# Shaping a nanobody against an anti-anti-sigma factor

The surface this nanobody covers is formed by helices and neighboring loops of an anti-anti-sigma factor from Kineosporiaceae. Leucines and valines make a hydrophobic patch, bordered by arginines, aspartates and a phenylalanine. None of these binders has been made or assayed, so every structure and every effect on binding is a prediction.

Target sequence: MRLEALPERRNGVRVLRAHGELDVTAAPAVLPGVPDLVADAAAVVLDLSALSFFDSAGVRLVDQLSRECTRSRAPFRVVAPPRTPSRRVLELVGLDALADDDLPAALRAVGGAVGSGGAGGA

Starting nanobody: QVQLVESGGGLVQAGGSLRLSCAASGIISSIEFLGWYRQAPGKERELVAGILTESGRAYYADSVKGRFTISRDNAKNTVYLQMNSLKPEDTAVYYCAAVLNLYTRKEYWGQGTQVTVSS

A model of the two together, with the target as the first chain:
């Protein structure tokens, strides 16, 4: 599993694209770095659209990113297209309020929320 | 392979409290998520509260945050839902669920317990 930071956007929005599988064996390598991934970002979008596998480790990643963004007062959204594994799991665990269908929708959502301070709540 | 038995439902006045219990038995060592879901007449089933077993972290629907608390007694393989400040819109059948695998959605459900909140 990899998190790829897409090229820096002009408005300070950080887009992180997840690739491969995040499972319990990969989580220890990724989760400790979450604070650095969101540092000084105006907003964060986690793009899960390329994942073929999403389970409890993915839920922990989303939850930790959400908490870090709340601490830094940065809006946080997740791209999880309808009827994908990530969307279904997020719905099951009650985190689907963070989800948008595609990247353009997520970018609009964080753009509308930048400066409000409350967009990343669980 | 997993059996879930809910108890504790009933009729209560608005502002009151109830405590739901869910006893899990069978092959329970691989459960990834334990939770309470509810379904009101004419509505889809929705998450109320759940625990991710690996981390112990609890998750709550926004509509119940601050009013409901989920907890787990690992020694008894039991999960509880303490429901305070109950409202008429909390009226539903409450189901306990054990999700053995979130990705494949290998899940087991209890038969449900009715909670009715009168105004």
């Amino acid at each position: 599993m990899r998190l790829e930071a897409l090229p820096e956007r002009r408005n300070g929005v950080r887009v992180l694209r997840a690739h491969g599988e995040l499972d319990v064996t990969a989580a220890p390598a990724v989760l400790p770095g979450v604070p650095d991934l969101v540092a000084d970002a105006a907003a964060v979008v986690l793009d899960l659209s390329a994942l073929s596998f999403f389970d409890s480790a993915g839920v922990r990643l989303v939850d930790q990113l959400s908490r870090e963004c709340t601490r830094s007062r940065a809006p946080f959204r997740v791209v999880a297209p309808p009827r994908t594994p990530s969307r279904r799991v997020l719905e099951l665990v009650g985190l689907d309020a963070l989800a948008d269908d595609d990247l353009p929708a997520a970018l609009r959502a964080v753009g509308g929320a930048v400066g409000s301070g409350g967009a990343g709540g669980a | 392979q997993v059996q879930l038995v809910e108890s504790g439902g009933g009729l209560v006045q608005a502002g009151g409290s109830l405590r739901l219990s869910c006893a899990a038995s069978g092959i329970i060592s691989s459960i990834e998520f334990l939770g309470w879901y509810r379904q009101a007449p004419g509505k889809e089933r929705e998450l109320v509260a759940g625990i991710l077993t690996e981390s112990g972290r609890a998750y709550y629907a926004d509509s119940v945050k601050g009013r409901f608390t989920i907890s787990r007694d690992n020694a008894k393989n039991t999960v509880y839902l303490q429901m305070n400040s109950l409202k008429p819109e909390d009226t539903a059948v409450y189901y306990c669920a054990a999700v053995l695998n979130l990705y494949t959605r290998k899940e087991y459900w209890g038969q449900g317990t009715q909670v009715t909140v009168s105004s």

Numbering runs sequentially along each chain and follows no antibody scheme. Substitutions are always in the binder, whose variable loops are CDR1, CDR2 and CDR3, and target residues are labeled as such. Each mutant is built on and compared with the baseline, the best design so far.

## The hydrophobic patch

The first mutant combines Y59W, V99I and N101S. In the starting binder, Y59 of CDR2 rests against target V59, D63 and L95. In CDR3, V99 touches target L92, while N101 has no lasting contact.

The combination is predicted to strengthen binding and becomes the baseline. W59 keeps target V59 and L95 as partners and reaches target V93, hydrogen bonding to its backbone. I99 stays on target L92. The larger ring plausibly suits this patch by offering both a broad hydrophobic face and an NH donor, though its effect cannot be separated from the other substitutions.

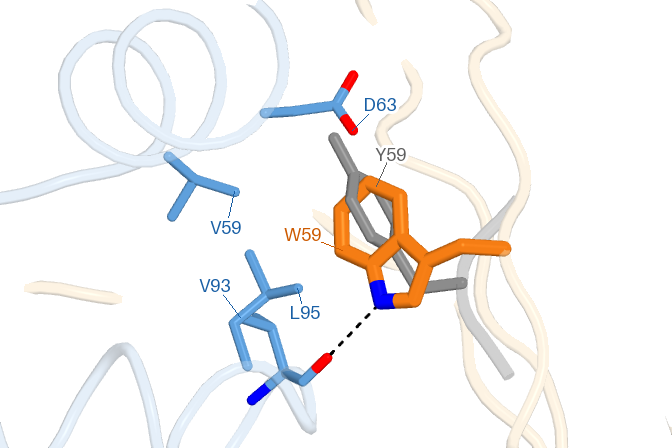
Y59W beside target V59, D63, V93 and L95, with the old side chain gray, the new one orange and target residues blue. Here and below, any dashes link polar atoms that lie close in one sampled model; the text counts only contacts that most of the models share.

## The charged rim and the phenylalanine loop

Next come E54W, Y103I and E107W. Binder E54 forms a salt bridge with target R60, and E107 leans on target L92. Y103 lies against target F53 and P85 and hydrogen bonds to the backbone of target S52.

This mutant is computed to be strongly unfavorable, so the baseline stands. No reliable bound structure emerges, but the new side chains cannot form that salt bridge or that hydrogen bond, which may contribute.

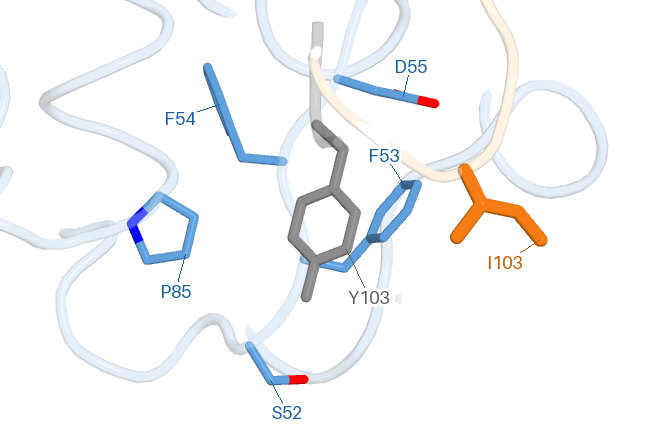
Y103I, overlaid on the baseline pose, near target S52, F53 and P85.

F33M, L52P and R57F span CDR1 and CDR2. F33 touches target V93, and L52 covers target S56, V59 and R60. R57 pairs with target D63 while lying against the positively charged target R67.

Binding is predicted to weaken sharply, and the mutant is dropped. Its placement on the target is uncertain. Phenylalanine cannot replace the charge pair, and proline may distort the CDR2 backbone.

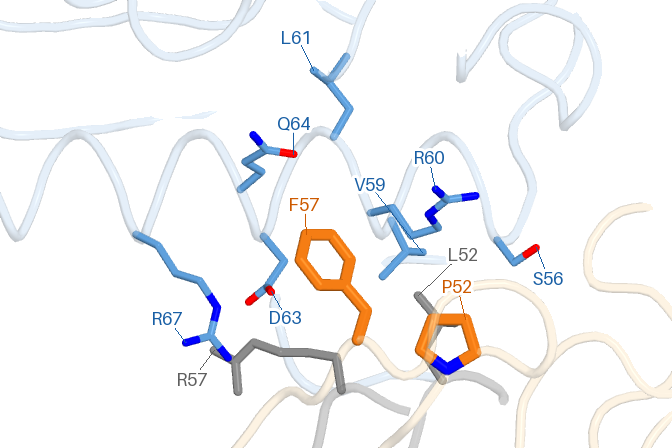
R57F and L52P with target S56, V59, R60, D63 and R67.

Another mutant carries E32K, L52I and Y103P. Binder E32 touches target S56 and sits near the like charge of target D55. L52 lies on the helix bearing target R60, and Y103 on target F53 and P85.

By the score it is far inferior, and it is set aside. There is no dependable pose to inspect. Lysine might be expected to complement target D55, but any benefit could be outweighed by a proline in CDR3 or altered branching at position 52.

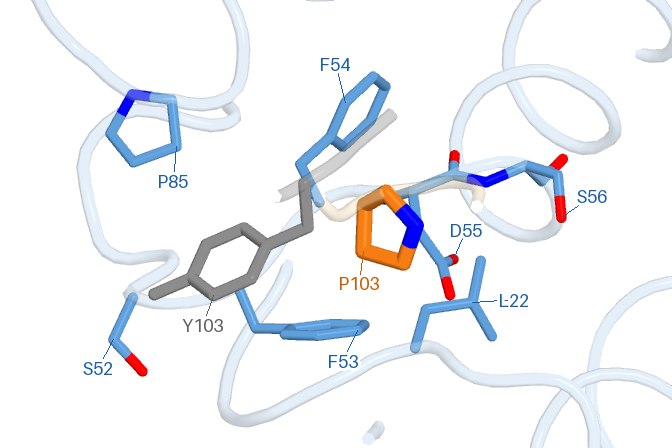
Y103P, placed on the baseline pose, with target S52, F53 and P85.

F33R, A58P and L102F follow. F33 contacts target V93, A58 has no regular partner, and L102 nestles among target D55, S56, V89 and L92.

These substitutions are predicted to weaken binding greatly and are not kept. With the bound arrangement unresolved, possible causes include a charge against the hydrophobic patch, a constrained backbone and a ring too bulky for the leucine's place.

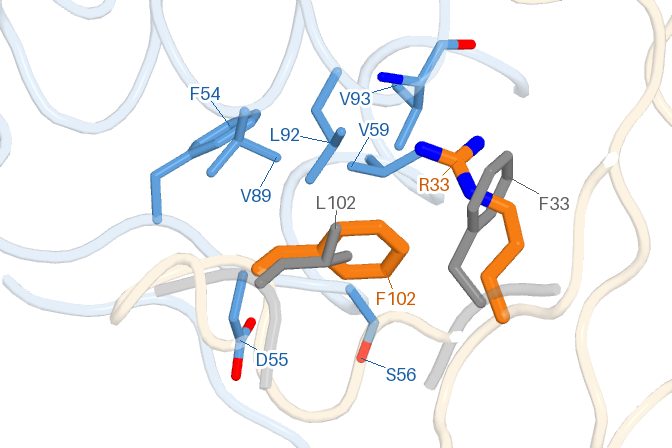
L102F and F33R, overlaid on the baseline pose, among target D55, S56, V89, L92 and V93.

The next set is S55R, R57V and I99G. Binder S55 only grazes target R60, whereas R57 bridges to target D63 and I99 presses on target L92.

The result is computed to be highly unfavorable, leaving the baseline unchanged. The new contacts cannot be assigned with confidence. Still, valine cannot make a salt bridge, glycine has no side chain to pack, and R55 could repel target R60.

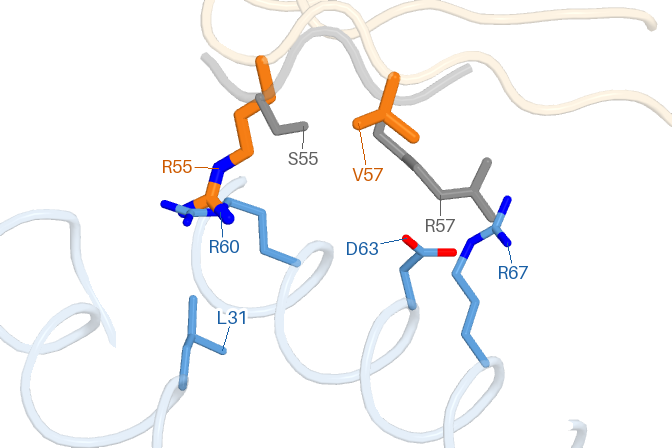
R57V and S55R, placed on the baseline pose, near target R60, D63 and R67.

E54D, Y103S and E107S shorten three side chains. The old residues supply the salt bridge to target R60, the contacts with target S52, F53 and P85, and packing against target L92, respectively.

This mutant is superior by the score and takes over as the baseline. D54 preserves the salt bridge. S103 still touches target F53 but loses the tyrosine's other contacts, and S107 leaves target L92 as binder R105 settles against it. The tyrosine's hydrogen bond thus appears dispensable, so its loss alone is unlikely to explain the earlier setbacks. Binder E32 also no longer sits close to target D55, which may ease repulsion.

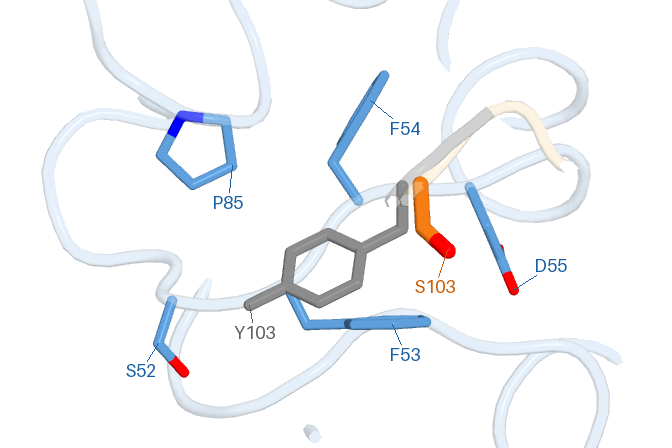
Y103S beside target S52, F53 and P85.

## CDR3 and the helix around target L92

F33R, I99M and L102K all alter hydrophobic contacts. F33 meets target V93, I99 meets target L92, and L102 now touches target D55, S56, V89 and V93.

A large weakening of binding is predicted, and the baseline stays. No trustworthy pose is available. Although lysine could in principle pair with target D55, pressing new charges against valines probably costs too much in lost hydration.

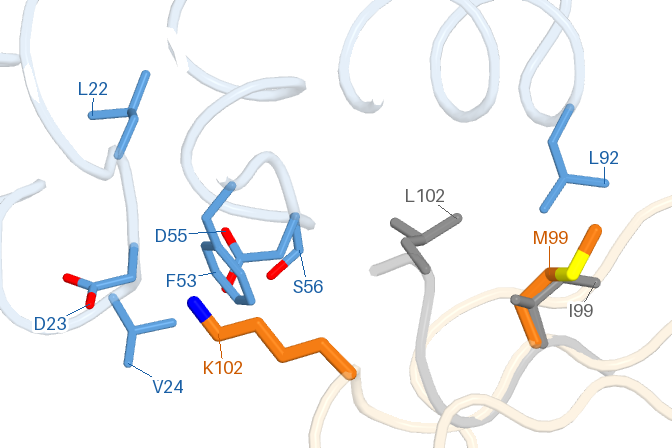
L102K and I99M, overlaid on the baseline pose, with target D55, S56 and L92.

Tyrosine enters at three sites in L52Y, L102Y and R105Y. L52 contacts target V59 and R60, and L102 sits between target S56 and V89. R105 lies against target L92 and the similarly charged target R88.

The mutant is far inferior by the score and is discarded. Its binding geometry is unclear, though crowding is plausible where large rings replace leucines.

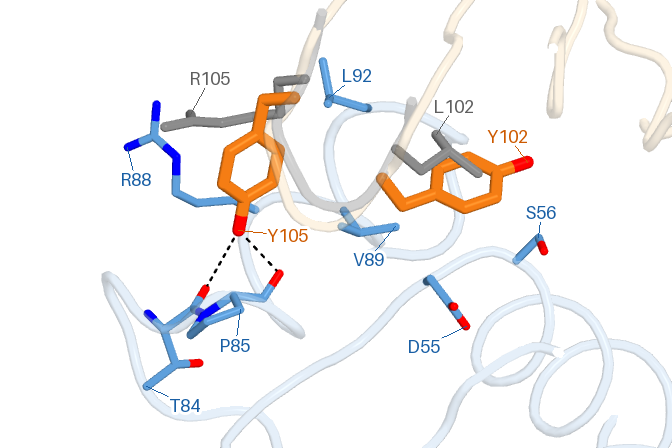
L102Y and R105Y with target D55, S56, R88, V89 and L92.

In I31V, R105G and K106N, only the arginine starts with persistent contacts, against target R88 and L92.

The changes are computed to be favorable, and all three pass into the baseline. None of the new residues steadily touches the target. However, L52 regains target S56 and L102 regains target L92, even as E32 returns to the vicinity of target D55. Removing a positive charge beside target R88 may help, as may a more flexible CDR3, but neither effect is isolated.

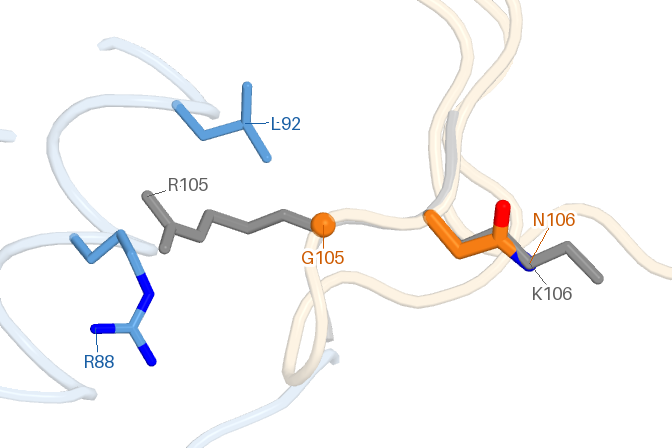
R105G and K106N near target R88 and L92.

## CDR2 and the helix around target R60

L52I, S55I and L102R come next. L52 covers target S56, V59 and R60, and S55 brushes that same arginine. L102 reaches target D55, S56, V89, L92 and V93.

This set is predicted to weaken binding substantially and is left behind. The complex cannot be modeled reliably. Arginine seems poorly matched to the largely hydrophobic surroundings of position 102, although either isoleucine could share the blame.

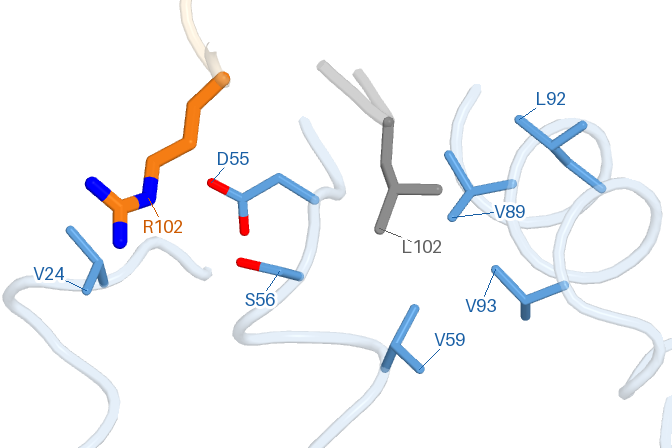
L102R, placed on the baseline pose, among target D55, S56, V89, L92 and V93.

L52Y, D54Y and S103T replace the leucine over target V59, the aspartate paired with target R60 and the serine beside target F53.

The combination is computed to be very unfavorable and is not adopted. The binder shifts, with Y52 touching target V59 and V93 and hydrogen bonding to the latter's backbone. Y54 rests on target R60 and hydrogen bonds to target D63, while T103 retains target F53. These new bonds apparently fail to compensate for the missing salt bridge and for W59 slipping off target V59.

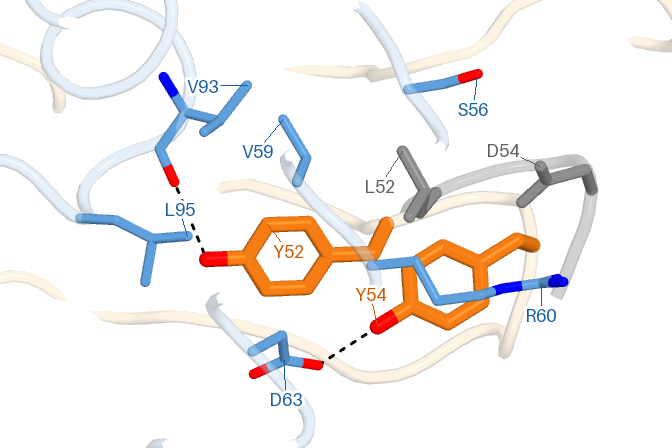
L52Y and D54Y with target V59, R60, D63 and V93.

## Around target L92 and V93

V31I, L100K and S107M change residues that have no sustained contact with the target.

By the score the mutant is much inferior, so the baseline holds. M107 picks up target L92, and E32 loses its packing against target S56. These small differences do not explain so large a decline.

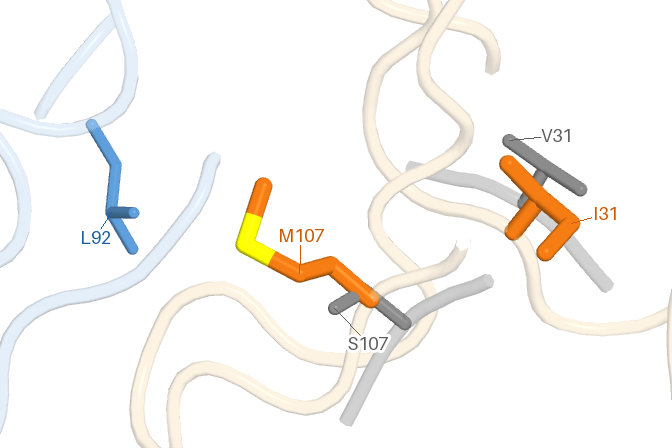
S107M and V31I shown with target L92.

S55Y, I99Y and L102V alter a glancing contact with target R60, the packing on target L92 and the leucine that spans from target D55 to V93.

Binding is predicted to weaken markedly, and none is retained. Y55 lies along target R60, D63 and Q64, hydrogen bonding to the aspartate, and Y99 stays on target L92. The shorter V102 no longer reaches target V93, and D54 loses its salt bridge. Those losses may outweigh the added contacts at the rim.

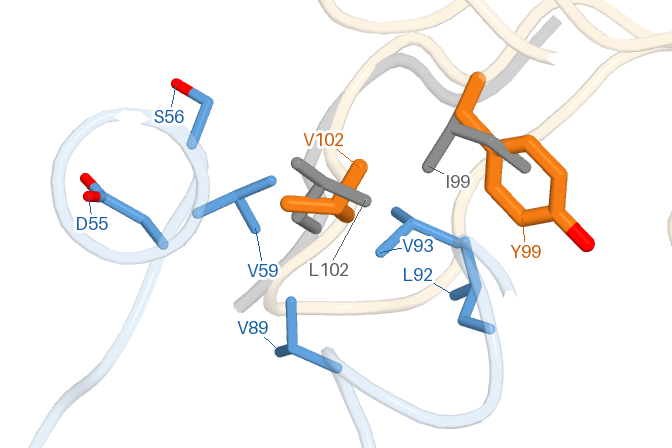
L102V and I99Y among target D55, S56, V89, L92 and V93.

Leucine is introduced by each of F33L, R57L and S103L. Beforehand, F33 touches target V93, R57 engages target D63 and R67, and S103 meets target F53.

The mutant is computed to be strongly unfavorable and goes no further. No convincing pose is found. As with phenylalanine and valine at position 57, losing the bridge to target D63 is a reasonable suspect, though it is never tested alone.

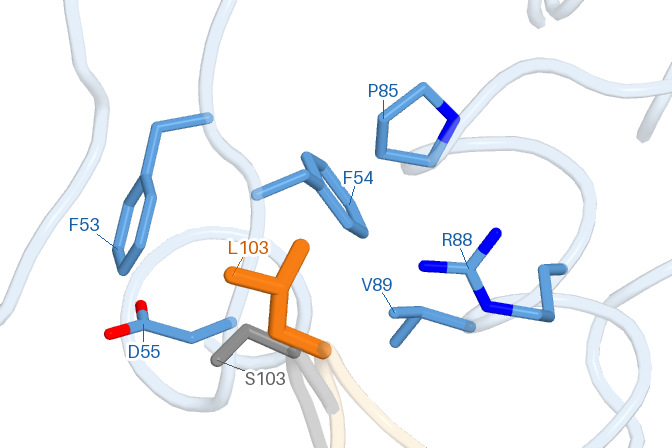
S103L near target F53, D55 and P85.

W59Y, I99V and S107D restore two starting residues and add an acid. W59 contacts target V59, D63, V93 and L95, with a hydrogen bond to the backbone of target V93. I99 touches target L92, while S107 has no steady partner.

This mutant is far inferior by the score and is rejected. Y59 hydrogen bonds to target D63 and keeps target L95, but gives up target V59 and V93. Neither V99 nor D107 holds a contact. This supports a role for the larger side chains at 59 and 99, although the added aspartate may also matter.

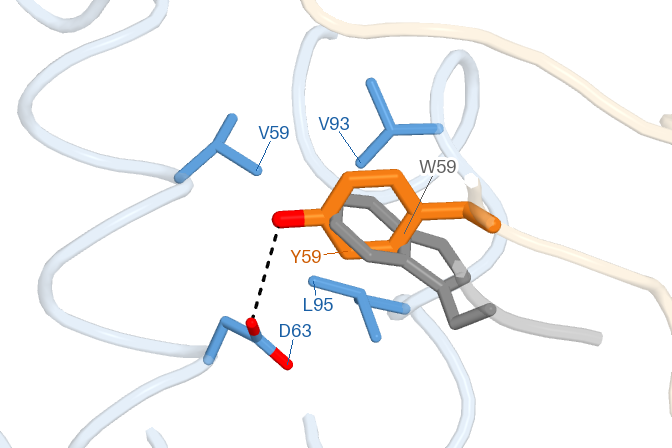
W59Y beside target V59, D63, V93 and L95.

## The whole interface

The best design is the baseline established by I31V, R105G and K106N, which also carries E54D, Y59W, V99I, N101S, Y103S and E107S. It is far superior to the start by the score, and its interface is modeled with confidence.

Final nanobody: QVQLVESGGGLVQAGGSLRLSCAASGIISSVEFLGWYRQAPGKERELVAGILTDSGRAWYADSVKGRFTISRDNAKNTVYLQMNSLKPEDTAVYYCAAILSLSTGNSYWGQGTQVTVSS

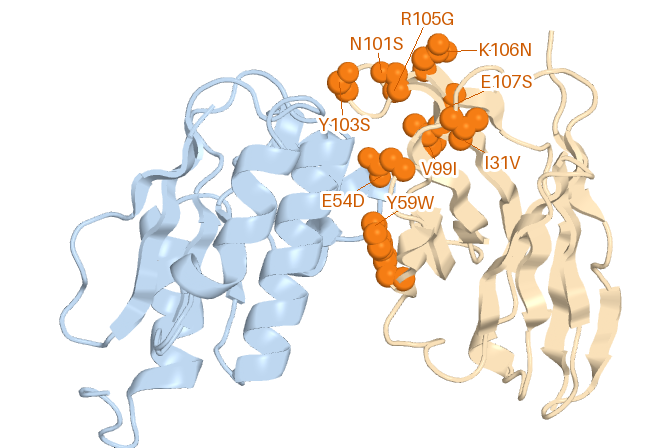
The final complex, with the target pale blue, the binder pale orange and side chains that differ from the start as orange spheres.

The predictions favor a closely fitted hydrophobic center: tryptophan at binder position 59, isoleucine at 99, phenylalanine at 33 and leucines at 52 and 102. W59 and framework Y37 hydrogen bond to the backbone of target V93 and L92, respectively, while framework L47 covers target V93 and G94. At the rim, they favor an acid at 54 facing target R60 and an arginine at 57 facing target D63, along with small residues at binder positions 103, 105 and 107.

Because the substitutions come in groups, each preference is an inference. Taken together, the predictions argue against charges at 33 or 102, prolines in the binding loops, reshaping either central leucine, and trading a rim salt bridge for hydrophobic bulk.